# Editing a minibinder against 3-methyladenine DNA glycosylase

The starting design is a 65-residue minibinder that lays two helices against its target, 3-methyladenine DNA glycosylase from Alphaproteobacteria. All structures and binding outcomes here come from computation, not measurement.

Target sequence: MRDFAEIEAIAVGRKGAGMLEGLIQPVAVEELAAKPLSVWLEAMAKAIFQAGFSWSVIDAKWPGVQAAFAGFDPGKLALWHDDDMARLLADPGIVRNGAKISAVLENAVFLMALQGETGDAAGHLAHWPGADQAGFLALLGKRGARLGGNTGQRVCRMVGRDSYVLSDDVVKRLVIEGVIEGPPSSAKAMGRVQAAFNLWADQSGRSLAQISQILAQSVD

Starting binder: SKEEVEEIKIIMIKIIAYLYSKVRKLKKIYPDDENKKILEKLENIIDMLNYLFEEIIDELKKLAK

Co-folded model of the target and the binder:
Amino acid sequence: MRDFAEIEAIAVGRKGAGMLEGLIQPVAVEELAAKPLSVWLEAMAKAIFQAGFSWSVIDAKWPGVQAAFAGFDPGKLALWHDDDMARLLADPGIVRNGAKISAVLENAVFLMALQGETGDAAGHLAHWPGADQAGFLALLGKRGARLGGNTGQRVCRMVGRDSYVLSDDVVKRLVIEGVIEGPPSSAKAMGRVQAAFNLWADQSGRSLAQISQILAQSVD
Amino acid sequence: SKEEVEEIKIIMIKIIAYLYSKVRKLKKIYPDDENKKILEKLENIIDMLNYLFEEIIDELKKLAK
Repeated sequence: MRDFAEIEAIAVGRKGAGMLEGLIQPVAVEELAAKPLSVWLEAMAKAIFQAGFSWSVIDAKWPGVQAAFAGFDPGKLALWHDDDMARLLADPGIVRNGAKISAVLENAVFLMALQGETGDAAGHLAHWPGADQAGFLALLGKRGARLGGNTGQRVCRMVGRDSYVLSDDVVKRLVIEGVIEGPPSSAKAMGRVQAAFNLWADQSGRSLAQISQILAQSVD
Repeated sequence: SKEEVEEIKIIMIKIIAYLYSKVRKLKKIYPDDENKKILEKLENIIDMLNYLFEEIIDELKKLAK
């Protein structure tokens, strides 16, 4: 496994040093902790609706989606049931994918359960250690609805939580470096990804998001 | 008639909403990863059923015109 300075040099050689000026700046943990759960639920909904679909169509419809879901207040949505589901399925202002609509309601229940368990779900999510980002993503994938794979990583990018995004190009670099053998799908493979990112963060002082961006630019 | 097509559409939407709501309740009862995958497949089947219901409504609207 190359040191991060070597990988960064490859990316700079391919794209020029100007690439480093466009790196993502994650939101400070204190700012993230202050975001209401409705921000998290809205990001979850958007990432779910965008998955495998036109992002521009989703973005254009988003004001109607916000209104249809009562501004993504998880306390309200957690109380919704089949009459509310029928209303949503009949709403022409949203993308009427029933499984995705149902997942939004489930994630409201998930966030309210987390609030009951921790006393501060937003703080709990914000203070989850970056050195265990794989564990954070596992929480979303196991206890949330339809938040597995890169969808949970997209949620992080939307709310400003520091995270890698394991794009095809990032996975290519990880395979070249011997970290994984292909797209990671097991807890063990995600553990190896996390360990590599932790080492590279230590070497470079860069965030997980920035390392992810540089890895993506280091391959053809 | 247009009134009859709209009545059928409302019934179909209520059936679909009920099915999604039942799956959500089943996910609470069976929270393990194996059953969660099964129930997500069931949601995908309900998606297909809803698509077919919309096709039926579209064809019925042609008759009502």

On binder helix 1, I13, I16, A17 and Y20 cover a largely nonpolar patch formed by target M85, A86, L89 and A90, while R24 and K27 reach target E106. On helix 2, binder K36 meets the target backbone around K142, E40, E43 and N44 gather at target R146, and D47 sits against target A99.

Each trial edits the best binder so far, called the parent, and is compared with it.

## Trial 1: I8L and N35S

Q: What is your best estimate of how I8L with N35S affects binding?

A: It strengthens binding, by this estimate, and both edits carry forward. Neither position 8 on helix 1 nor 35 on helix 2 holds a steady target contact, before or after. Binder E40 even loses its backbone hydrogen bond to target R146, so the contacts leave the gain unexplained.

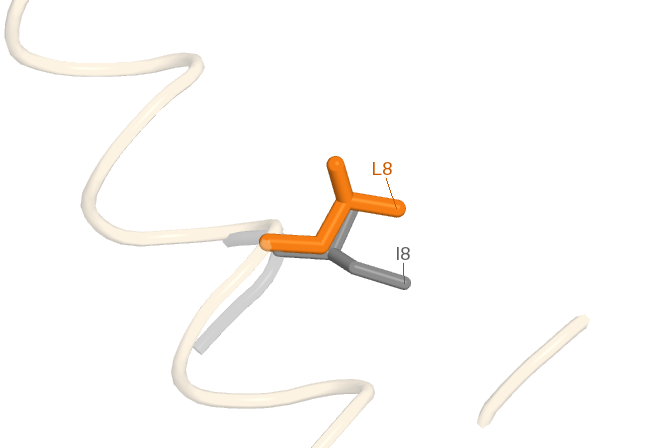
I8L, with no target residue near enough to draw; close-ups show old side chains gray, new ones orange and target residues blue. In every panel, a dashed line is a polar contact in that particular model; the description keeps to bonds found in a majority of the models.

## Trial 2: Y20Q and E54D

Q: Are Y20Q and E54D tolerated without loss of predicted affinity?

A: No, much of it is lost, and the parent stays. Binder Y20 rests on target M85, L89, G98 and S102, while E54 forms a salt bridge with target R96. The variant cannot be placed reliably. Replacing a broad ring with polar glutamine may leave that patch poorly covered, though the shorter acid could also contribute.

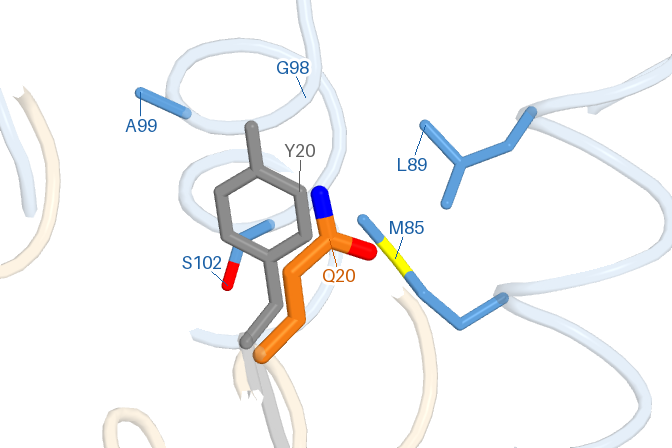
Y20Q laid onto the parent's pose, beside target M85, L89, G98 and S102.

## Trial 3: K27H and E43D

Q: Verdict on K27H with E43D?

A: Strongly detrimental, as predicted; neither is kept. In the parent, binder K27 pairs with target E106 and binder E43 with target R146. No dependable binding arrangement emerges for the variant. Histidine is mostly uncharged and aspartate has less reach than glutamate, so either salt bridge could suffer.

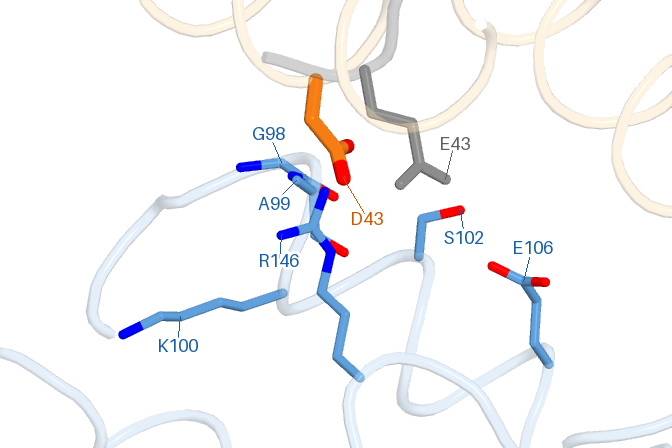
E43D laid onto the parent's pose, near target E106 and R146.

## Trial 4: Y20F and N44D

Q: Is this binder improved by Y20F and N44D?

A: In the model it appears so, and this becomes the parent. Without the hydroxyl, binder F20 keeps target M85 and G98 and trades L89 and S102 for A99. At binder position 44, a hydrogen bond to target R146 becomes a salt bridge. Binder E40 regains its backbone bond to that arginine, and D47 adds one to the target G98 backbone. A nonpolar ring and an acid beside arginine both make chemical sense, but their effects are not separated.

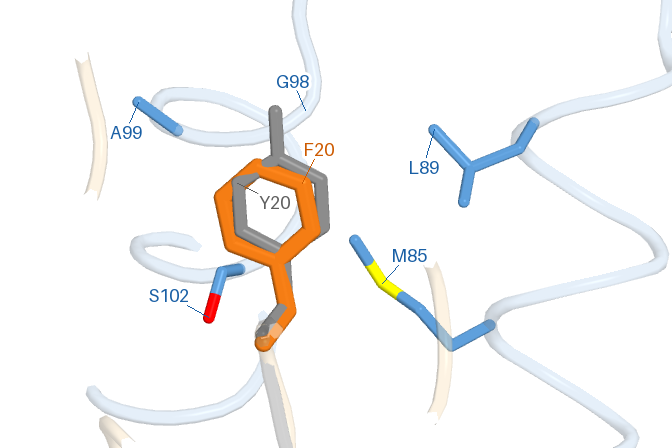
Y20F beside target M85, L89, G98, A99 and S102.

## Trial 5: I16M and A17M

Q: Is the I16M, A17M variant a stronger predicted binder than the parent?

A: No, far weaker, so it is dropped. On helix 1, I16 touches target L89 and A17 nestles against target M85 and A86. With two methionines, the placement becomes uncertain. Alanine lets helices approach closely, and a longer side chain may spoil that fit.

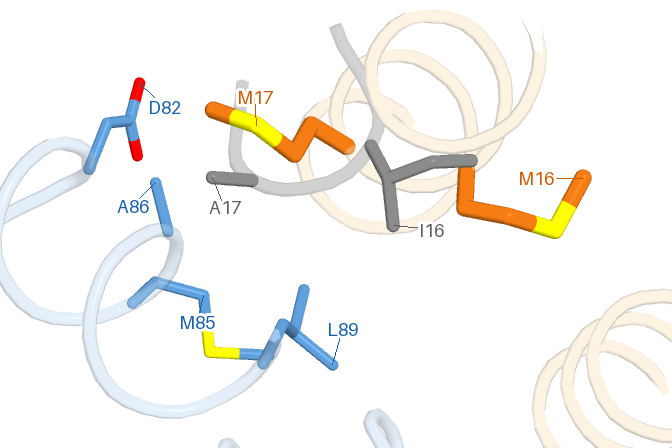
A17M and I16M near target M85, A86 and L89.

## Trial 6: R24L and E43R

Q: Would you estimate that R24L with E43R strengthens, weakens or preserves binding?

A: It weakens binding greatly, by this estimate, and the parent stands. Binder R24 hydrogen-bonds to target S102 and leans on target E106. Leucine cannot make that bond, and E43R puts a positive charge where an acid paired with target R146. Repulsion is a plausible cause, though the variant yields no trustworthy pose to inspect.

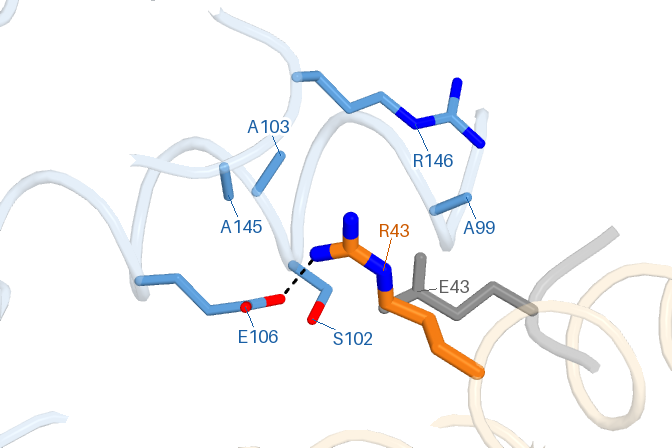
E43R near target S102, E106 and R146.

## Trial 7: F20Y, D33H and E54D

Q: Are F20Y, D33H and E54D tolerated without loss of modelled affinity?

A: No, affinity falls in the model, and none is kept. The restored tyrosine touches target L89 in place of A99, and binder D47 loses its hold on target G98. On helix 2, H33 gives up a faint contact with target K142, and D54 loses the salt bridge to target R96, perhaps through shorter reach. Any of these could contribute.

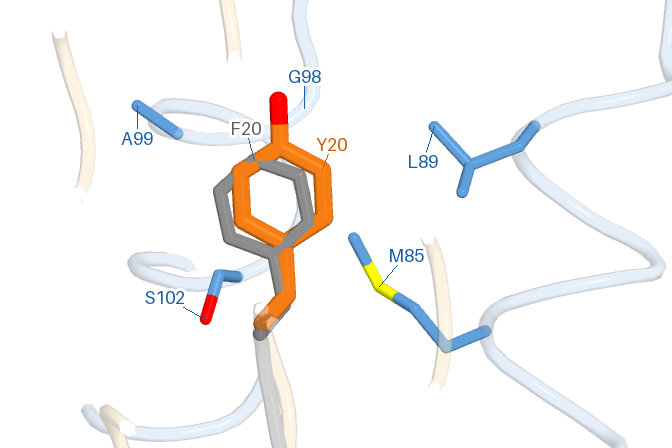
F20Y beside target M85, L89, G98 and A99.

## Trial 8: S35N and L42V

Q: Verdict on S35N with L42V?

A: Neutral, by prediction, so the parent is retained. Neither helix 2 position engages the target steadily in either form. Undoing N35S at no evident cost hints that I8L mattered more in trial 1, although L42V clouds the comparison.

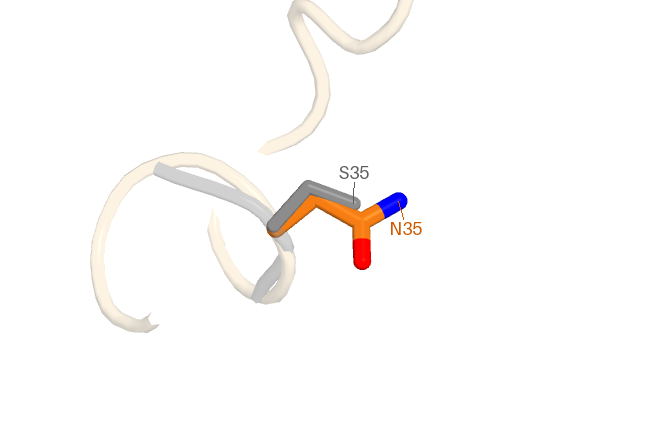
S35N, with no target residue near enough to draw.

## Trial 9: A17M, D47Q and E54D

Q: Is this binder improved by A17M, D47Q and E54D?

A: It appears not; predicted binding worsens sharply, and the edits are discarded. Binder M17 keeps target M85 and A86 and adds D82. Binder Q47 still touches target N97 and bonds to the G98 backbone, but loses the bond to A99. Binder D54 retains its salt bridge with target R96 this time. Longer side chains at 17 and 47 may disturb a close fit, but these modest contact changes hardly explain so large a drop.

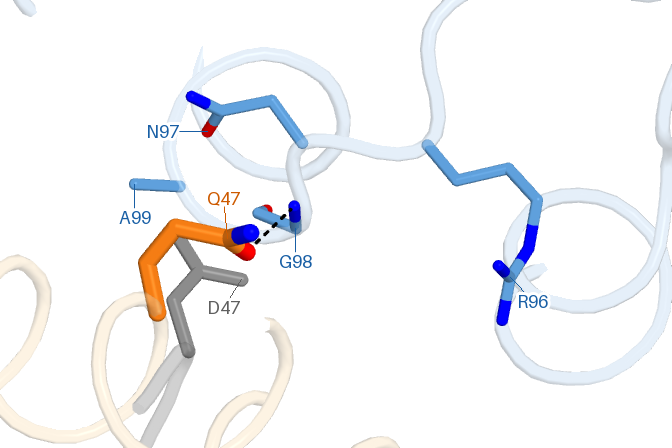
D47Q beside target R96, N97, G98 and A99.

## Trial 10: K27P and E43W

Q: Is the K27P, E43W variant expected to bind more strongly than the parent?

A: No, far more weakly, and it is set aside. The edits remove the binder's salt-bridge partners for target E106 and R146, and no convincing complex results. Proline may also distort helix 1, while tryptophan brings uncharged bulk to a charged site.

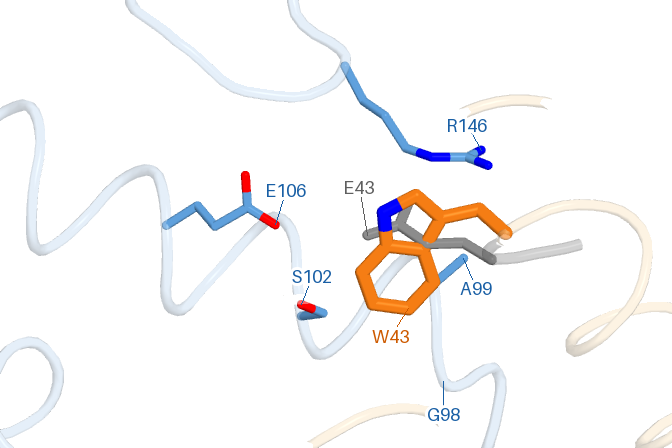
E43W near target A99, E106 and R146.

## Trial 11: K14L, A17L and E43A

Q: What is your estimate for binding with K14L, A17L and E43A?

A: Much weaker, by this estimate; the parent remains. Binder K14 only grazes target A86, whereas A17 fits against target M85 and A86, and E43 pairs with target R146. The variant's position is unresolved. It combines two recurring suspects, bulk at 17 and loss of glutamate at 43.

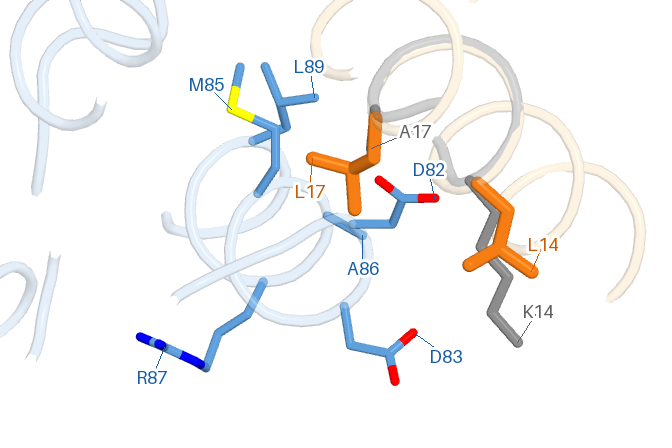
A17L and K14L laid onto the parent's pose, near target M85, A86 and L89.

## Trial 12: K36E and E43L

Q: Are K36E and E43L tolerated without loss of computed affinity?

A: No, the computed loss is large, and both are dropped. Binder K36 hydrogen-bonds to the backbone of target G141, K142 and G144; glutamate cannot donate such bonds and makes no steady contact. Binder L43 touches target A99 but gives up the salt bridge to R146. Binder E40 forms one instead, losing its other contacts with that arginine, and this apparently does not compensate.

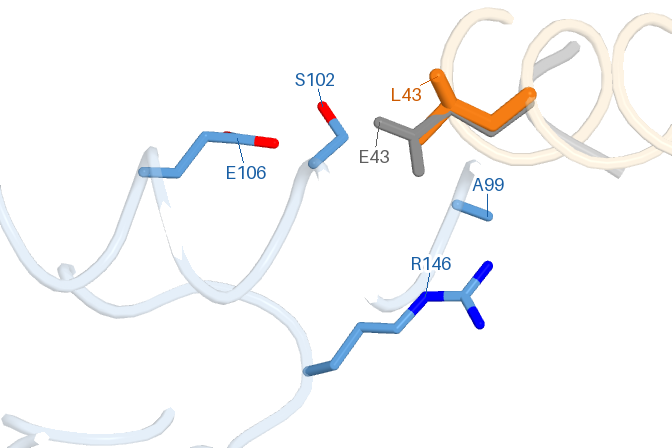
E43L near target A99, E106 and R146.

## Trial 13: S21G, D47N and N50F

Q: Verdict on S21G, D47N and N50F?

A: Beneficial, by prediction; all three enter the parent. Binder N50 only brushes target L89, whereas F50 lies against both L89 and R96, plausibly because a ring suits leucine and arginine's long side chain. Binder N47 keeps the bond to the target G98 backbone and exchanges the one to A99 for one to N97.

Binder G21 loses serine's hydrogen bond to target D82, which now forms a salt bridge with binder R24. Binder I13 also gains target L89, and Y51 bonds to the target R96 backbone. No single edit can take the credit.

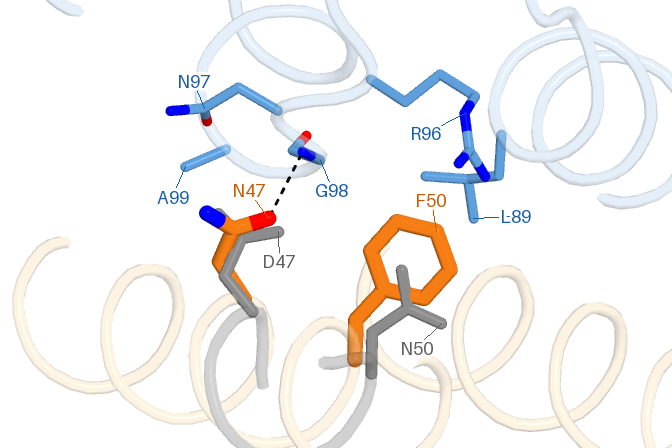
D47N and N50F beside target L89, R96, N97 and G98.

## Trial 14: K36N, Y51K and E54R

Q: Is this binder improved by K36N, Y51K and E54R?

A: It appears not; predicted binding is about the same, and the parent stays. Binder N36 loses the backbone bonds around target K142, and K51 loses the bond to target R96. Binder R54 rests against that arginine, with like charges replacing a salt bridge. These contacts seem dispensable here, which points toward E43L in trial 12 and cautions against blaming E54D earlier.

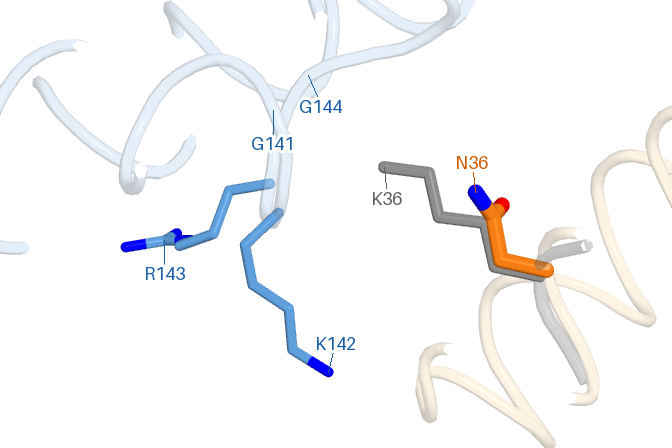
K36N beside target G141, K142 and G144.

## Trial 15: L19Q and E40D

Q: Is the L19Q, E40D variant a stronger predicted binder than the parent?

A: No, roughly equivalent, and it is not adopted. Binder position 19 has no steady target contact either way. Binder D40 touches target R146 and bonds to it through the backbone just as E40 does, probably why shortening is tolerated. Binder N47 loses its hydrogen bond to target N97 without evident cost.

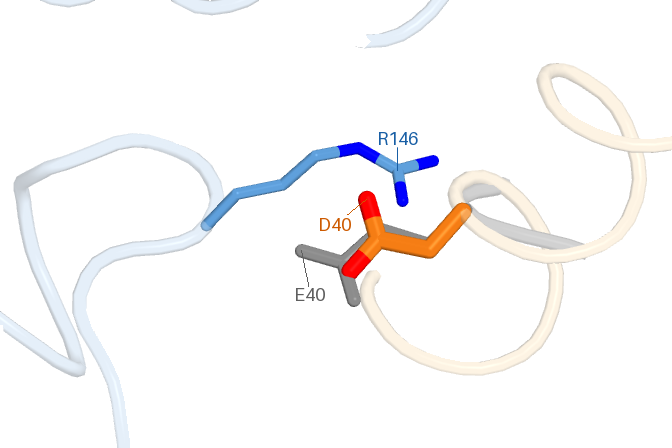
E40D beside target R146.

## Trial 16: Y18M and R24M

Q: Would you estimate that Y18M with R24M strengthens, weakens or preserves binding?

A: It preserves binding, by this estimate, and the parent is unchanged. Binder position 18 skims target D82 in both forms. Binder M24 still leans on target E106 but loses arginine's salt bridge to D82 and hydrogen bond to S102. A long neutral side chain apparently suffices, making E43R the likelier cause in trial 6.

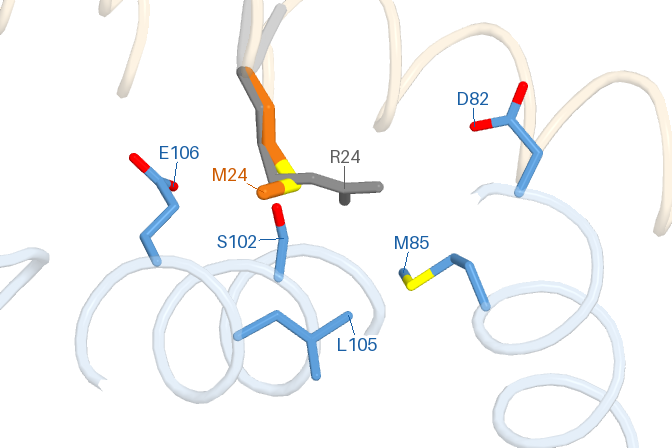
R24M near target D82, S102 and E106.

## Trial 17: R24D and F50L

Q: Are R24D and F50L tolerated without loss of predicted affinity?

A: No, the predicted loss is severe, and neither is kept. Binder D24 gives up arginine's contacts and sets a negative charge near target E106. Binder L50 only skims target L89, R96 and G98, where phenylalanine sat firmly on the first two. Repulsion, thinner packing or both may be responsible.

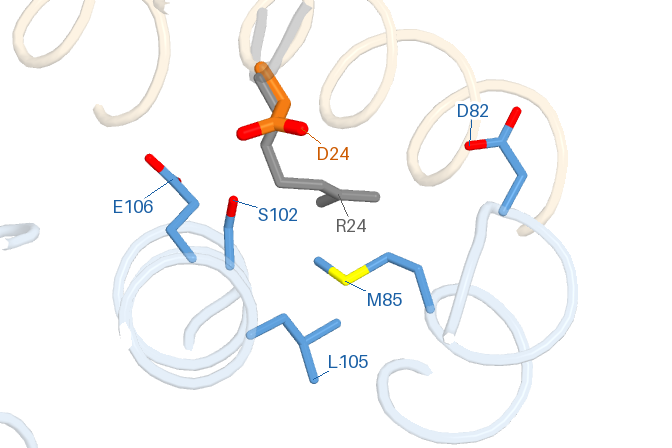
R24D near target D82, S102 and E106.

## What this target wants

The best design comes from trial 13 and is predicted to bind far better than the start, with a confidently modelled interface. It carries I8L, Y20F, S21G, N35S, N44D, D47N and N50F.

Final binder: SKEEVEELKIIMIKIIAYLFGKVRKLKKIYPDDESKKILEKLEDIINMLFYLFEEIIDELKKLAK

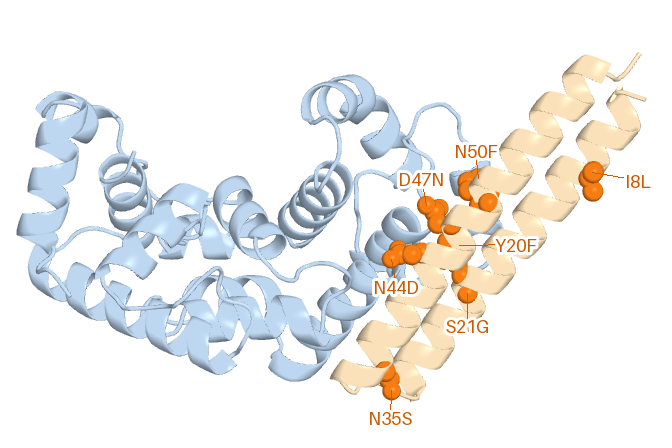
The final complex, with the target pale blue, the binder pale orange and side chains that differ from the start as orange spheres.

Because the edits come in groups, preferences at single positions are inferences. The predictions favor nonpolar cover over target M85, A86, L89 and their neighbors: isoleucines at binder 13 and 16, a small alanine at 17, and phenylalanines at 20 and 50.

They also favor acids facing target R146, with aspartate at binder 44 and especially glutamate at 43. Every variant replacing E43 fares far worse in the models, even though this glutamate sits near the like-charged target E106. Asparagine at binder 47 suits target N97 and G98, and K27 supplies a partner for target E106, though it is never changed apart from E43. Binder 24 accepts arginine or methionine, and positions 36, 40, 51 and 54 allow some latitude.

The predictions argue against bulk at binder 17, glutamine at 20 or 47, an acid at 24, proline at 27, a smaller side chain at 50 and, most consistently, replacing the glutamate at 43.